The target is a bacterial MepB family protein.

Target sequence: MIAIPNFLYKTNELVFNKLGLEIKSISLEKESADYNPCQLLLNEKKALFRTAKITPTKTGQFVTLWKRIPKGPIAPFAIEDNFDLVIINTETENHFGQFVFPKSILIEKGIFSTALKEGKRAIRVYPPWDKTTSKQAQQTQQWQLKYFMVIPFEKDVASQLYF

Starting minibinder: MDKFERLFLEASGSGVSFSERTKRKARERLRPVYDRAVAERLDAPGTVAALMRLIEQQSEVATDDEPQLMFAFMGIARVAVAEAEAAAQ

A model of the two together, with the target as the first chain:
Amino acid sequence: MIAIPNFLYKTNELVFNKLGLEIKSISLEKESADYNPCQLLLNEKKALFRTAKITPTKTGQFVTLWKRIPKGPIAPFAIEDNFDLVIINTETENHFGQFVFPKSILIEKGIFSTALKEGKRAIRVYPPWDKTTSKQAQQTQQWQLKYFMVIPFEKDVASQLYF
Amino acid sequence: MDKFERLFLEASGSGVSFSERTKRKARERLRPVYDRAVAERLDAPGTVAALMRLIEQQSEVATDDEPQLMFAFMGIARVAVAEAEAAAQ
């Protein structure tokens, strides 16, 4: 008896159902609503979900990725936070796809905090249809695309990302 | 010290240390947006919207530290504006 928010209908139909991933629970986050922030339990996998946003002057898509410290400021997510993966949907008029990042790569790239280094409260993602021109953006896109699938997806690709 | 600077010092000390260059760059970008939000009497959602617009225009958020400090500032400023509004009601 889980109410599926409108922003998840398409992803649930086109991705989760086709992969046999059942949304067992949804927890909506109160802040950054433009990015559709929620936490999902997909079968046994705990996921953070976001929708990235196209911004007018920069290549790639912006997405917030923070938590509210109770009685305090916003903070990056951390290695000790109990999530398996981060799902970031990307969509234009002509394209739809998603990044499925395991927590491990986000720790490696300094996005999730460790005891030694604070992570990031937002990132920019570069789907294959966003043409990167700076070396920094190209290097970021190169590693991110290892975790990307277009929707509709190739089953082998999706299985590798989710399983 | 003025209100902007107090909030900025709180933000810059809220996590892992930021370099002096990062602090200088973030301060330069944040102060005019914050001062305009105050002059226009924006509420907490309006102040956040102005700061988000600034931050979304920064170059490579994943690799730059100044947007991270700007986010920390935004979170603190949101609370400060909301508290001032509640006290005025």
């Amino acid at each position: 008896m889980i109410a599926i928010p409108n922003f998840l209908y398409k992803t649930n139909e086109l991705v989760f159902n086709k992969l046999g991933l059942e949304i067992k629970s949804i927890s909506l986050e109160k802040e950054s609503a433009d990015y559709n922030p929620c936490q999902l339990l997909l079968n046994e996998k705990k996921a953070l979900f976001r929708t990235a946003k196209i911004t007018p002057t920069k290549t790639g898509q912006f997405v917030t990725l923070w938590k509210r410290i109770p009685k305090g400021p916003i903070a990056p997510f951390a290695i000790e936070d109990n999530f398996d993966l981060v799902i970031i949907n990307t969509e234009t008029e002509n394209h739809f796809g998603q990044f499925v990042f395991p927590k491990s790569i986000l720790i490696e790239k300094g996005i999730f905090s460790t005891a030694l280094k604070e992570g990031k409260r937002a990132i920019r993602v570069y789907p294959p249809w966003d043409k990167t021109t700076s070396k920094q953006a190209q290097q970021t896109q190169q590693w991110q695309l290892k975790y990307f699938m277009v929707i509709p997806f190739e089953k082998d690709v999706a299985s590798q990302l989710y399983f | 010290m003025d209100k902007f600077e107090r909030l900025f010092l709180e933000a810059s000390g809220s996590g892992v240390s930021f370099s002096e260059r990062t602090k200088r760059k973030a301060r330069e970008r944040l102060r005019p947006v914050y001062d305009r939000a105050v002059a226009e009497r924006l509420d907490a959602p309006g102040t956040v919207a102005a700061l988000m617009r600034l931050i979304e225009q920064q170059s490579e958020v994943a690799t730059d530290d100044e947007p991270q400090l700007m986010f920390a500032f935004m979170g603190i400023a949101r609370v400060a504006v909301a508290e001032a509004e509640a006290a005025a009601q």

Every structure and binding outcome described here comes from prediction, and none has been measured.

Round 1 puts Ser59Leu in a binder loop and Asp64Leu in helix 4, and the variant ranks lower than the start. Originally, Ser59 only grazes target Lys58 and Arg124, and Asp64 grazes target Lys120. The variant cannot be placed reliably, so it is only an inference that leucines suit this charged surface poorly. The start remains the working design.

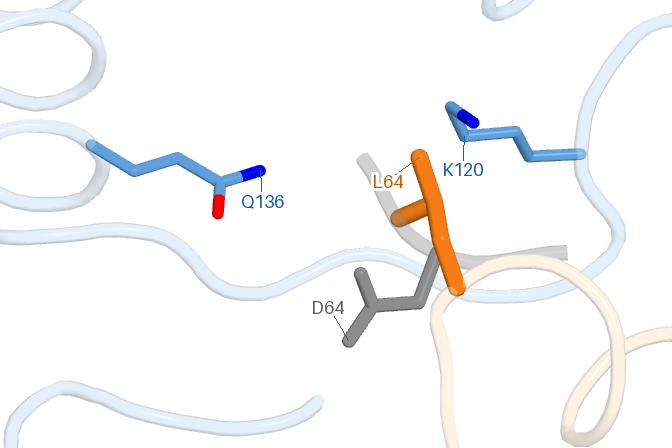
Asp64Leu, with the old side chain in gray, the new one in orange, and target Lys120 and Gln136 in blue. In every panel, a dashed line is a polar contact in that particular model; the description keeps to bonds found in a majority of the models.

Round 2 combines Glu56Leu, Val61Met and Phe71Asp, and predicted binding is reduced. In the working design, Glu56 forms a salt bridge with target Lys53, and Phe71 rests against target Phe62, Trp66, Ile74, Arg121 and Ala122. No dependable pose emerges, but removing a charge pair and putting a carboxylate in a largely nonpolar site are both plausible costs.

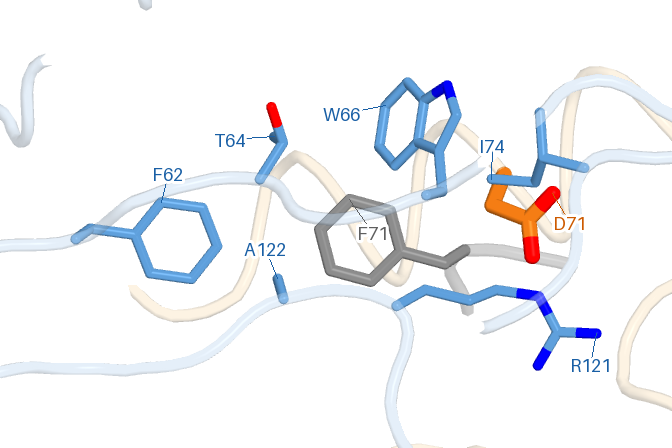
Phe71Asp with target Phe62, Trp66, Ile74, Arg121 and Ala122.

Round 3 tries Ser59Tyr, Val61Asn and Arg78Asn, leaving predicted binding essentially unchanged. Tyr59 makes a backbone hydrogen bond to target Arg124, while Asn61 gives up packing against target Phe62 and Ala122, and Asn78 loses the salt bridge to target Glu31. These changes may cancel or may each matter little, and none is kept.

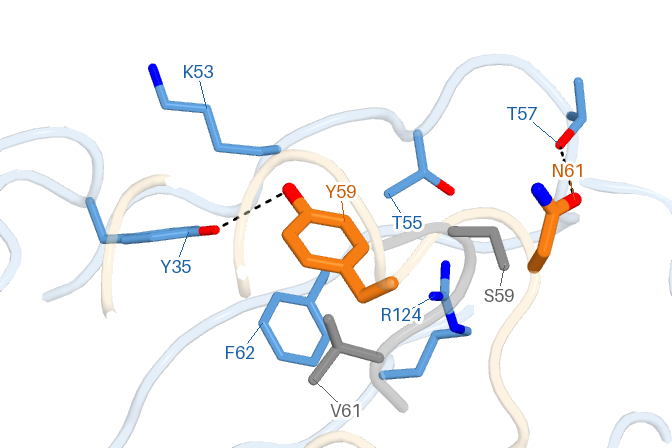
Val61Asn and Ser59Tyr near target Thr55, Phe62 and Arg124, with the old binder laid onto the new pose.

Round 4 brings Val48Phe, Phe71Leu and Ile76Lys, which are predicted to stabilize the complex greatly. Val48 in helix 3 has no lasting contact, whereas Phe48 reaches target Ser32 and Trp66. Leu71 keeps target Trp66, Arg121 and Ala122 but lets go of Phe62 and Ile74, and Lys76 loses a faint contact with target Pro73. The added aromatic packing is a likely contributor, though no mutation is tested alone. All three enter the working design.

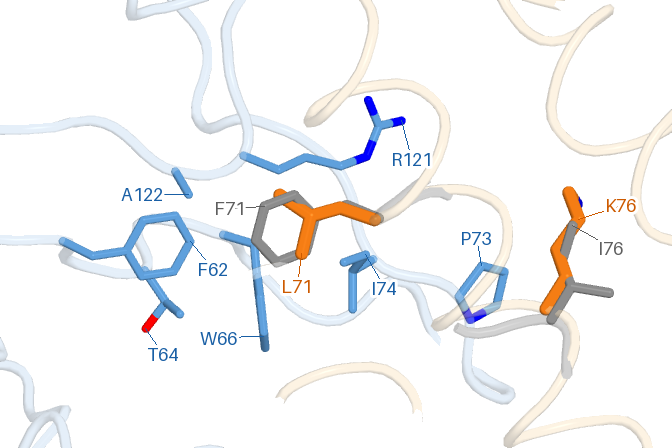
Phe71Leu and Ile76Lys with target Phe62, Trp66, Pro73, Arg121 and Ala122.

In round 5, Ala62Ser, Asp64Gln and Gln68Ile rank far lower. Asp64 by now pairs with target Lys120, and Gln68 hydrogen-bonds to the backbone of target Arg121 and Ala122. The variant has no trustworthy pose, but Gln64 lacks the charge and Ile68 the amide for those interactions, which may explain the drop.

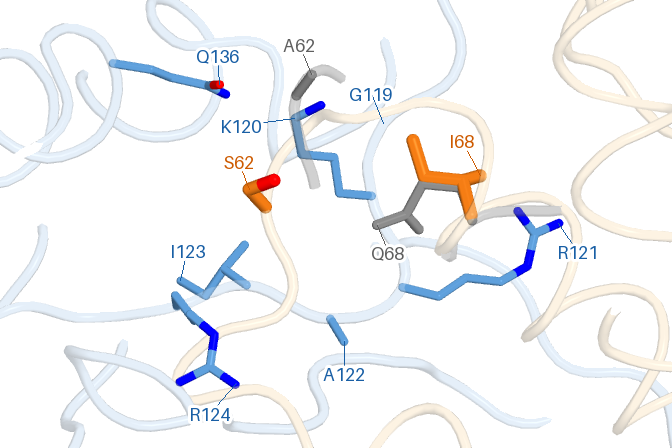
Gln68Ile and Ala62Ser near target Lys120, Arg121, Ala122 and Arg124, with the variant laid onto the earlier design's pose.

Round 6 makes Val16Phe and Pro67Val, and predicted affinity increases sharply. Val67 in helix 4 packs against target Phe62, where proline had no steady contact, and binder Phe48 gains target Ile74. Phe16, in a loop, touches target Glu118 less than valine did. The contacts therefore suggest position 67 as the source, without isolating it. Both mutations are carried forward.

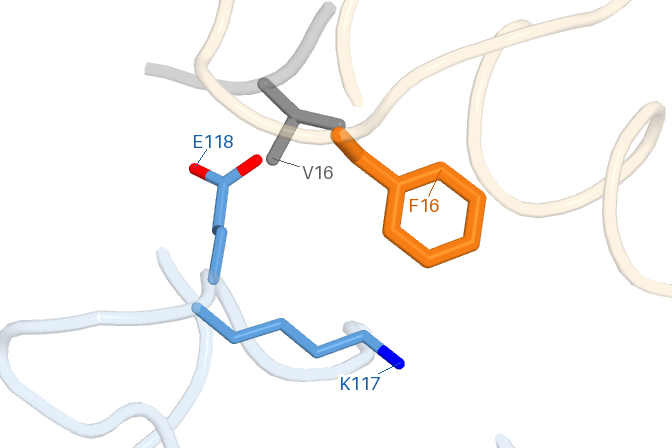
Val16Phe with target Lys117 and Glu118.

Round 7 tests Gln68Leu, Ala72Tyr and Arg78Asn, and predicted binding is much reduced. Leu68 still lies against target Lys120 but cannot hydrogen-bond to the target backbone. Tyr72 leans on target Arg121, and Asn78 trades the salt bridge with target Glu31 for a hydrogen bond to target Arg68. Since Arg78Asn was part of a neutral set in round 3, the loss of binder Gln68 is the likelier cause.

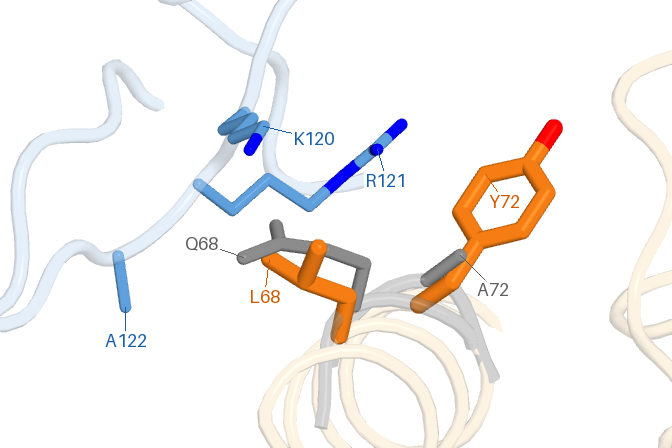
Gln68Leu and Ala72Tyr with target Lys120, Arg121 and Ala122.

Round 8 introduces Phe16Leu, Phe48Arg, Ala62Leu and Leu71Gln, a set predicted to destabilize the complex strongly. The binder shifts, with Arg48 lying against target Pro73 and Gln71 bonding to the backbone of target Arg121 and Ala122. Binder positions 48, 52 and 71 all lose target Trp66, and the new contacts apparently cannot replace that hydrophobic cluster.

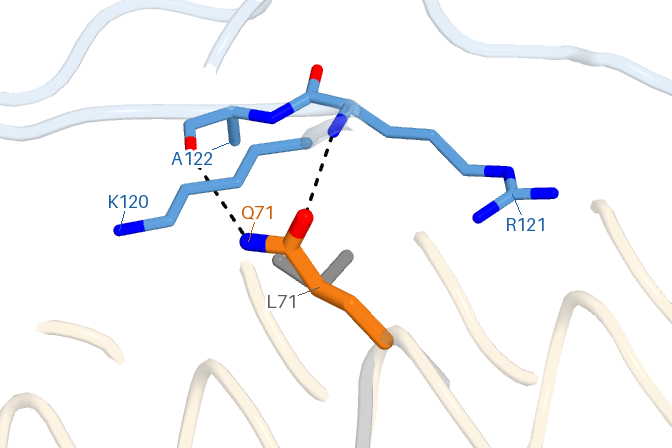
Leu71Gln with target Lys120, Arg121 and Ala122, with the old binder laid onto the new pose.

With Phe16Tyr, Glu56Gln, Gln68Val and Ala72Tyr, round 9 ranks far lower. The pose is too uncertain to show new contacts. Two losses are plausible causes: Gln56 cannot form a salt bridge with target Lys53, and Val68 has no amide to offer the backbone of target Arg121 and Ala122.

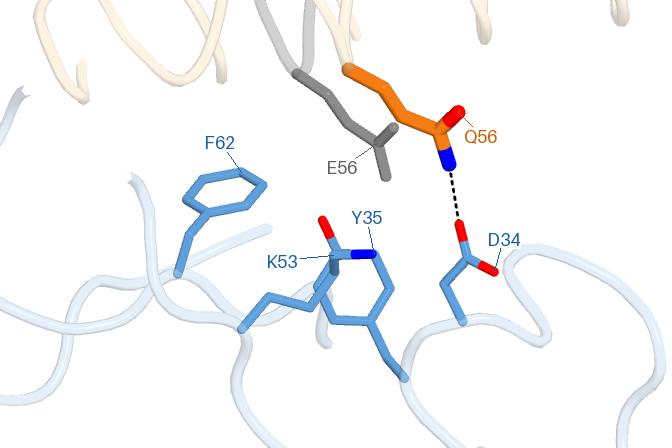
Glu56Gln with target Asp34, Tyr35, Lys53 and Phe62.

Round 10 makes Phe48Pro, Met74Ile and Val79Lys, and predicted affinity decreases steeply. Pro48 retains none of the ring's contacts with target Glu31, Trp66 and Ile74, and may also strain helix 3. Binder position 74 loses target Trp66 too, while Lys79 keeps target Gly72 but not Pro73. Thinner packing around the tryptophan is a likely explanation.

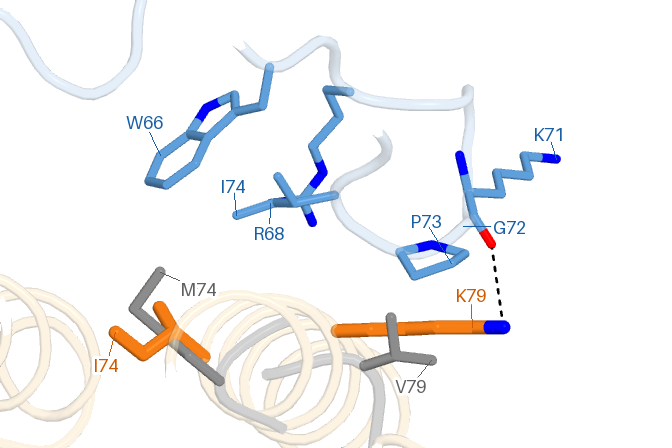
Val79Lys and Met74Ile with target Trp66, Gly72, Pro73 and Ile74.

Round 11 combines Glu56Arg, Glu60Lys and Ala62Phe, and predicted binding is greatly reduced. Arg56 pairs with target Asp34 but abandons target Tyr35 and Lys53. Lys60 loses the glutamate's hydrogen bonds to target Thr57 and Lys58, while Phe62 keeps its backbone bond to that lysine. The two charge reversals seem to cost more than the new salt bridge returns.

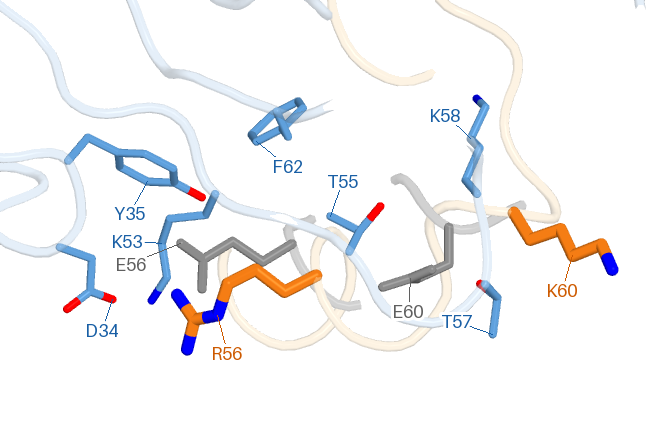
Glu60Lys and Glu56Arg with target Asp34, Tyr35, Lys53, Thr57 and Lys58.

In round 12, Phe48Thr and Leu71Ser are predicted to destabilize the complex severely. Thr48 merely brushes target Glu31, and Ser71 holds only target Arg121. Both lose target Trp66, suggesting that these small polar side chains are too short to cover it.

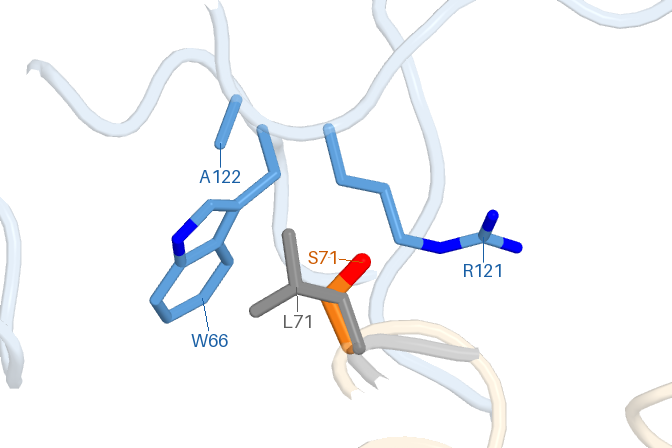
Leu71Ser with target Trp66, Arg121 and Ala122.

Round 13 tries Met52Ile, Glu60Tyr, Asp64Trp and Leu71Ile, and the variant ranks much lower. Both isoleucines still reach target Trp66. Tyr60 loses the hydrogen bonds to target Thr57, and Trp64 exchanges the salt bridge with target Lys120 for packing along target Ala122, Ile123 and Arg124. Bulk may be a poor substitute for those polar contacts.

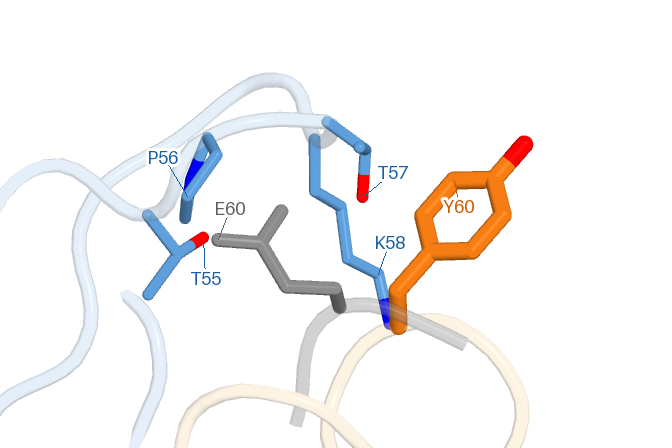
Glu60Tyr with target Thr55, Pro56, Thr57 and Lys58.

Round 14 makes two loop mutations, Gly15Asn and Ser59Tyr, and predicted affinity decreases. Asn15 skims target Glu118, and Tyr59 adds packing against target Thr55, neither of which explains the result. The cost may be indirect, since binder Asp64 loses its salt bridge and binder Glu56 its packing against target Tyr35.

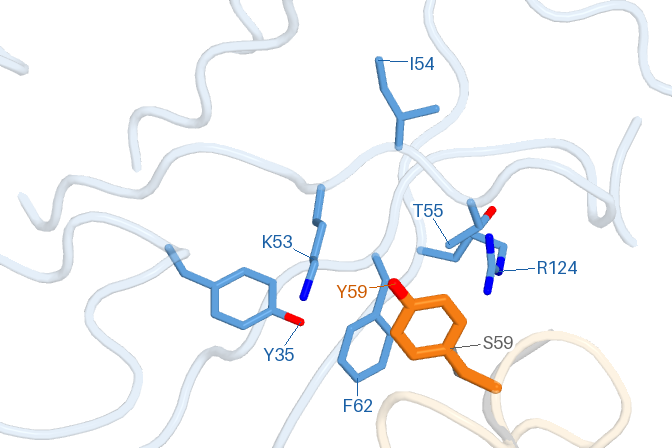
Ser59Tyr with target Tyr35, Thr55, Phe62 and Arg124.

Round 15 brings Phe16Val, Ala62Glu, Ala72Lys and Arg78Glu, and predicted binding is improved. Arg78 paired with target Glu31 but sat near the positive target Arg68, which Glu78 now takes as its partner. Lys72 bridges to target Glu118 and rests against target Arg121 despite their like charges. The restored Val16 also meets target Glu118, and Glu62 keeps the backbone bond to target Lys58. Better charge matching is a reasonable reading, and all four join the working design.

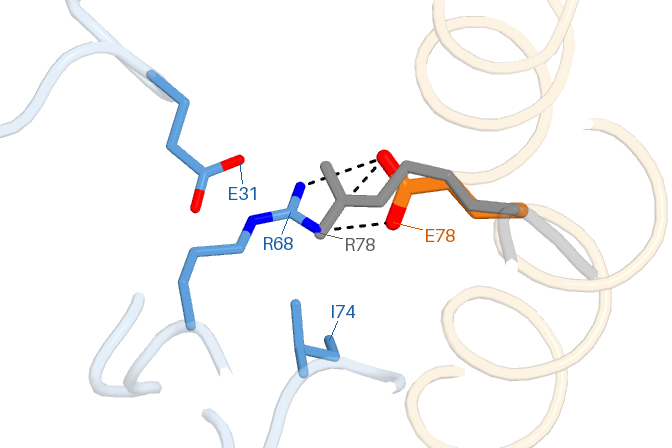
Arg78Glu with target Glu31, Arg68 and Ile74.

Round 16 tests Val16Ser and Phe48Gln, and the variant ranks about level. Ser16 loosens the contact with target Glu118, and Gln48 swaps packing against target Trp66 and Ile74 for a hydrogen bond to target Glu31. That bond may compensate, as the ring appears dispensable in this setting. The working design stays as it is.

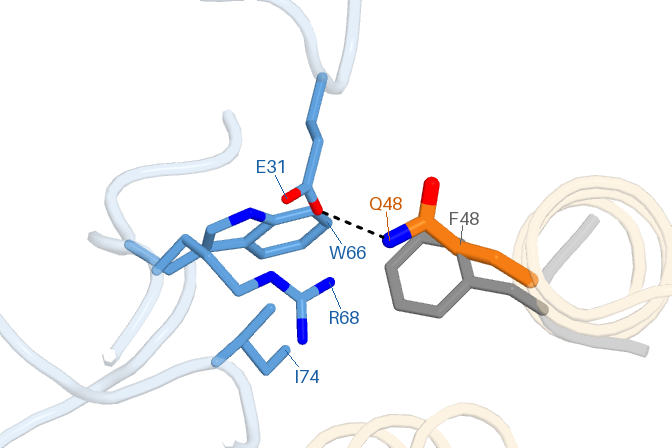
Phe48Gln with target Glu31, Trp66, Arg68 and Ile74.

Round 17 introduces Ser59Asp, Lys72Arg, Val79Asp and Val81Ala, with predicted binding about unchanged. Arg72 preserves the salt bridge to target Glu118, and Asp79 still sits against target Gly72 and Pro73. Binder positions 59 and 81 have little or no contact either way. The similar contacts fit the similar rank, and the mutations are not adopted.

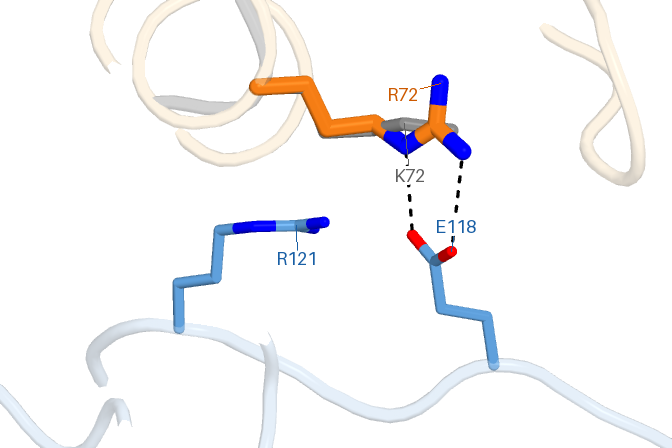
Lys72Arg with target Glu118 and Arg121.

In round 18, Glu56His and Glu62Leu are predicted to destabilize the complex. His56 keeps the hydrogen bond to target Tyr35 but loses the salt bridge to target Lys53, while Leu62 retains its backbone bond to target Lys58. The missing charge pair may be responsible, along with packing lost by binder Met52 and Ile55.

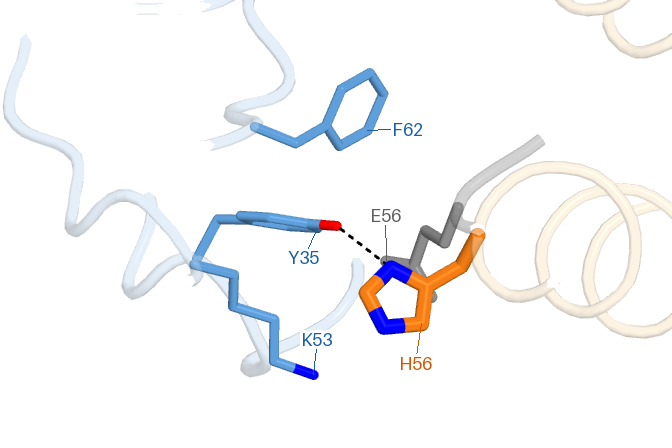
Glu56His with target Tyr35, Lys53 and Phe62.

The best design overall is the working design from round 15, which ranks far higher than the start and has a confidently predicted interface. It differs from the start by Val48Phe, Ala62Glu, Pro67Val, Phe71Leu, Ala72Lys, Ile76Lys and Arg78Glu.

Final sequence: MDKFERLFLEASGSGVSFSERTKRKARERLRPVYDRAVAERLDAPGTFAALMRLIEQQSEVETDDEVQLMLKFMGKAEVAVAEAEAAAQ

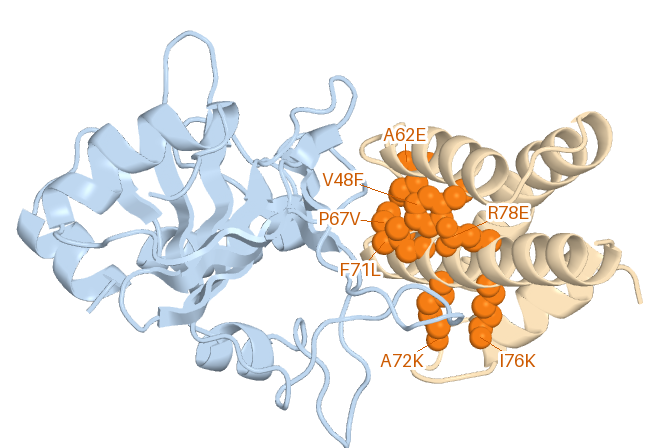
The whole final complex, with the target in pale blue, the binder in pale orange and side chains that differ from the start as orange spheres.

The predictions favor a binder that covers the target's aromatic residues with nonpolar side chains from helices 3 and 4: Phe48, Met52, Leu71 and Met74 around target Trp66, and Ile55 and Val67 against target Phe62. Glutamine is also tolerated at position 48, where it finds a hydrogen bond instead.

Around that center, they favor matched polar groups. Binder Glu56 meets target Lys53 and Tyr35, Glu60 bonds to the target loop around Lys58, and Gln68 offers its amide to the backbone of target Arg121 and Ala122. Binder Asp64 pairs with target Lys120, a bridge missing from many lower-ranked variants. Lysine or arginine at 72 suits target Glu118, and glutamate at 78 suits target Arg68.

The predictions disfavor sets that remove the acids at binder positions 56, 60 or 64, make 68 aliphatic, make 71 polar, or put proline, threonine or arginine at 48. Because every round changes several residues, each of these preferences is an inference from combinations.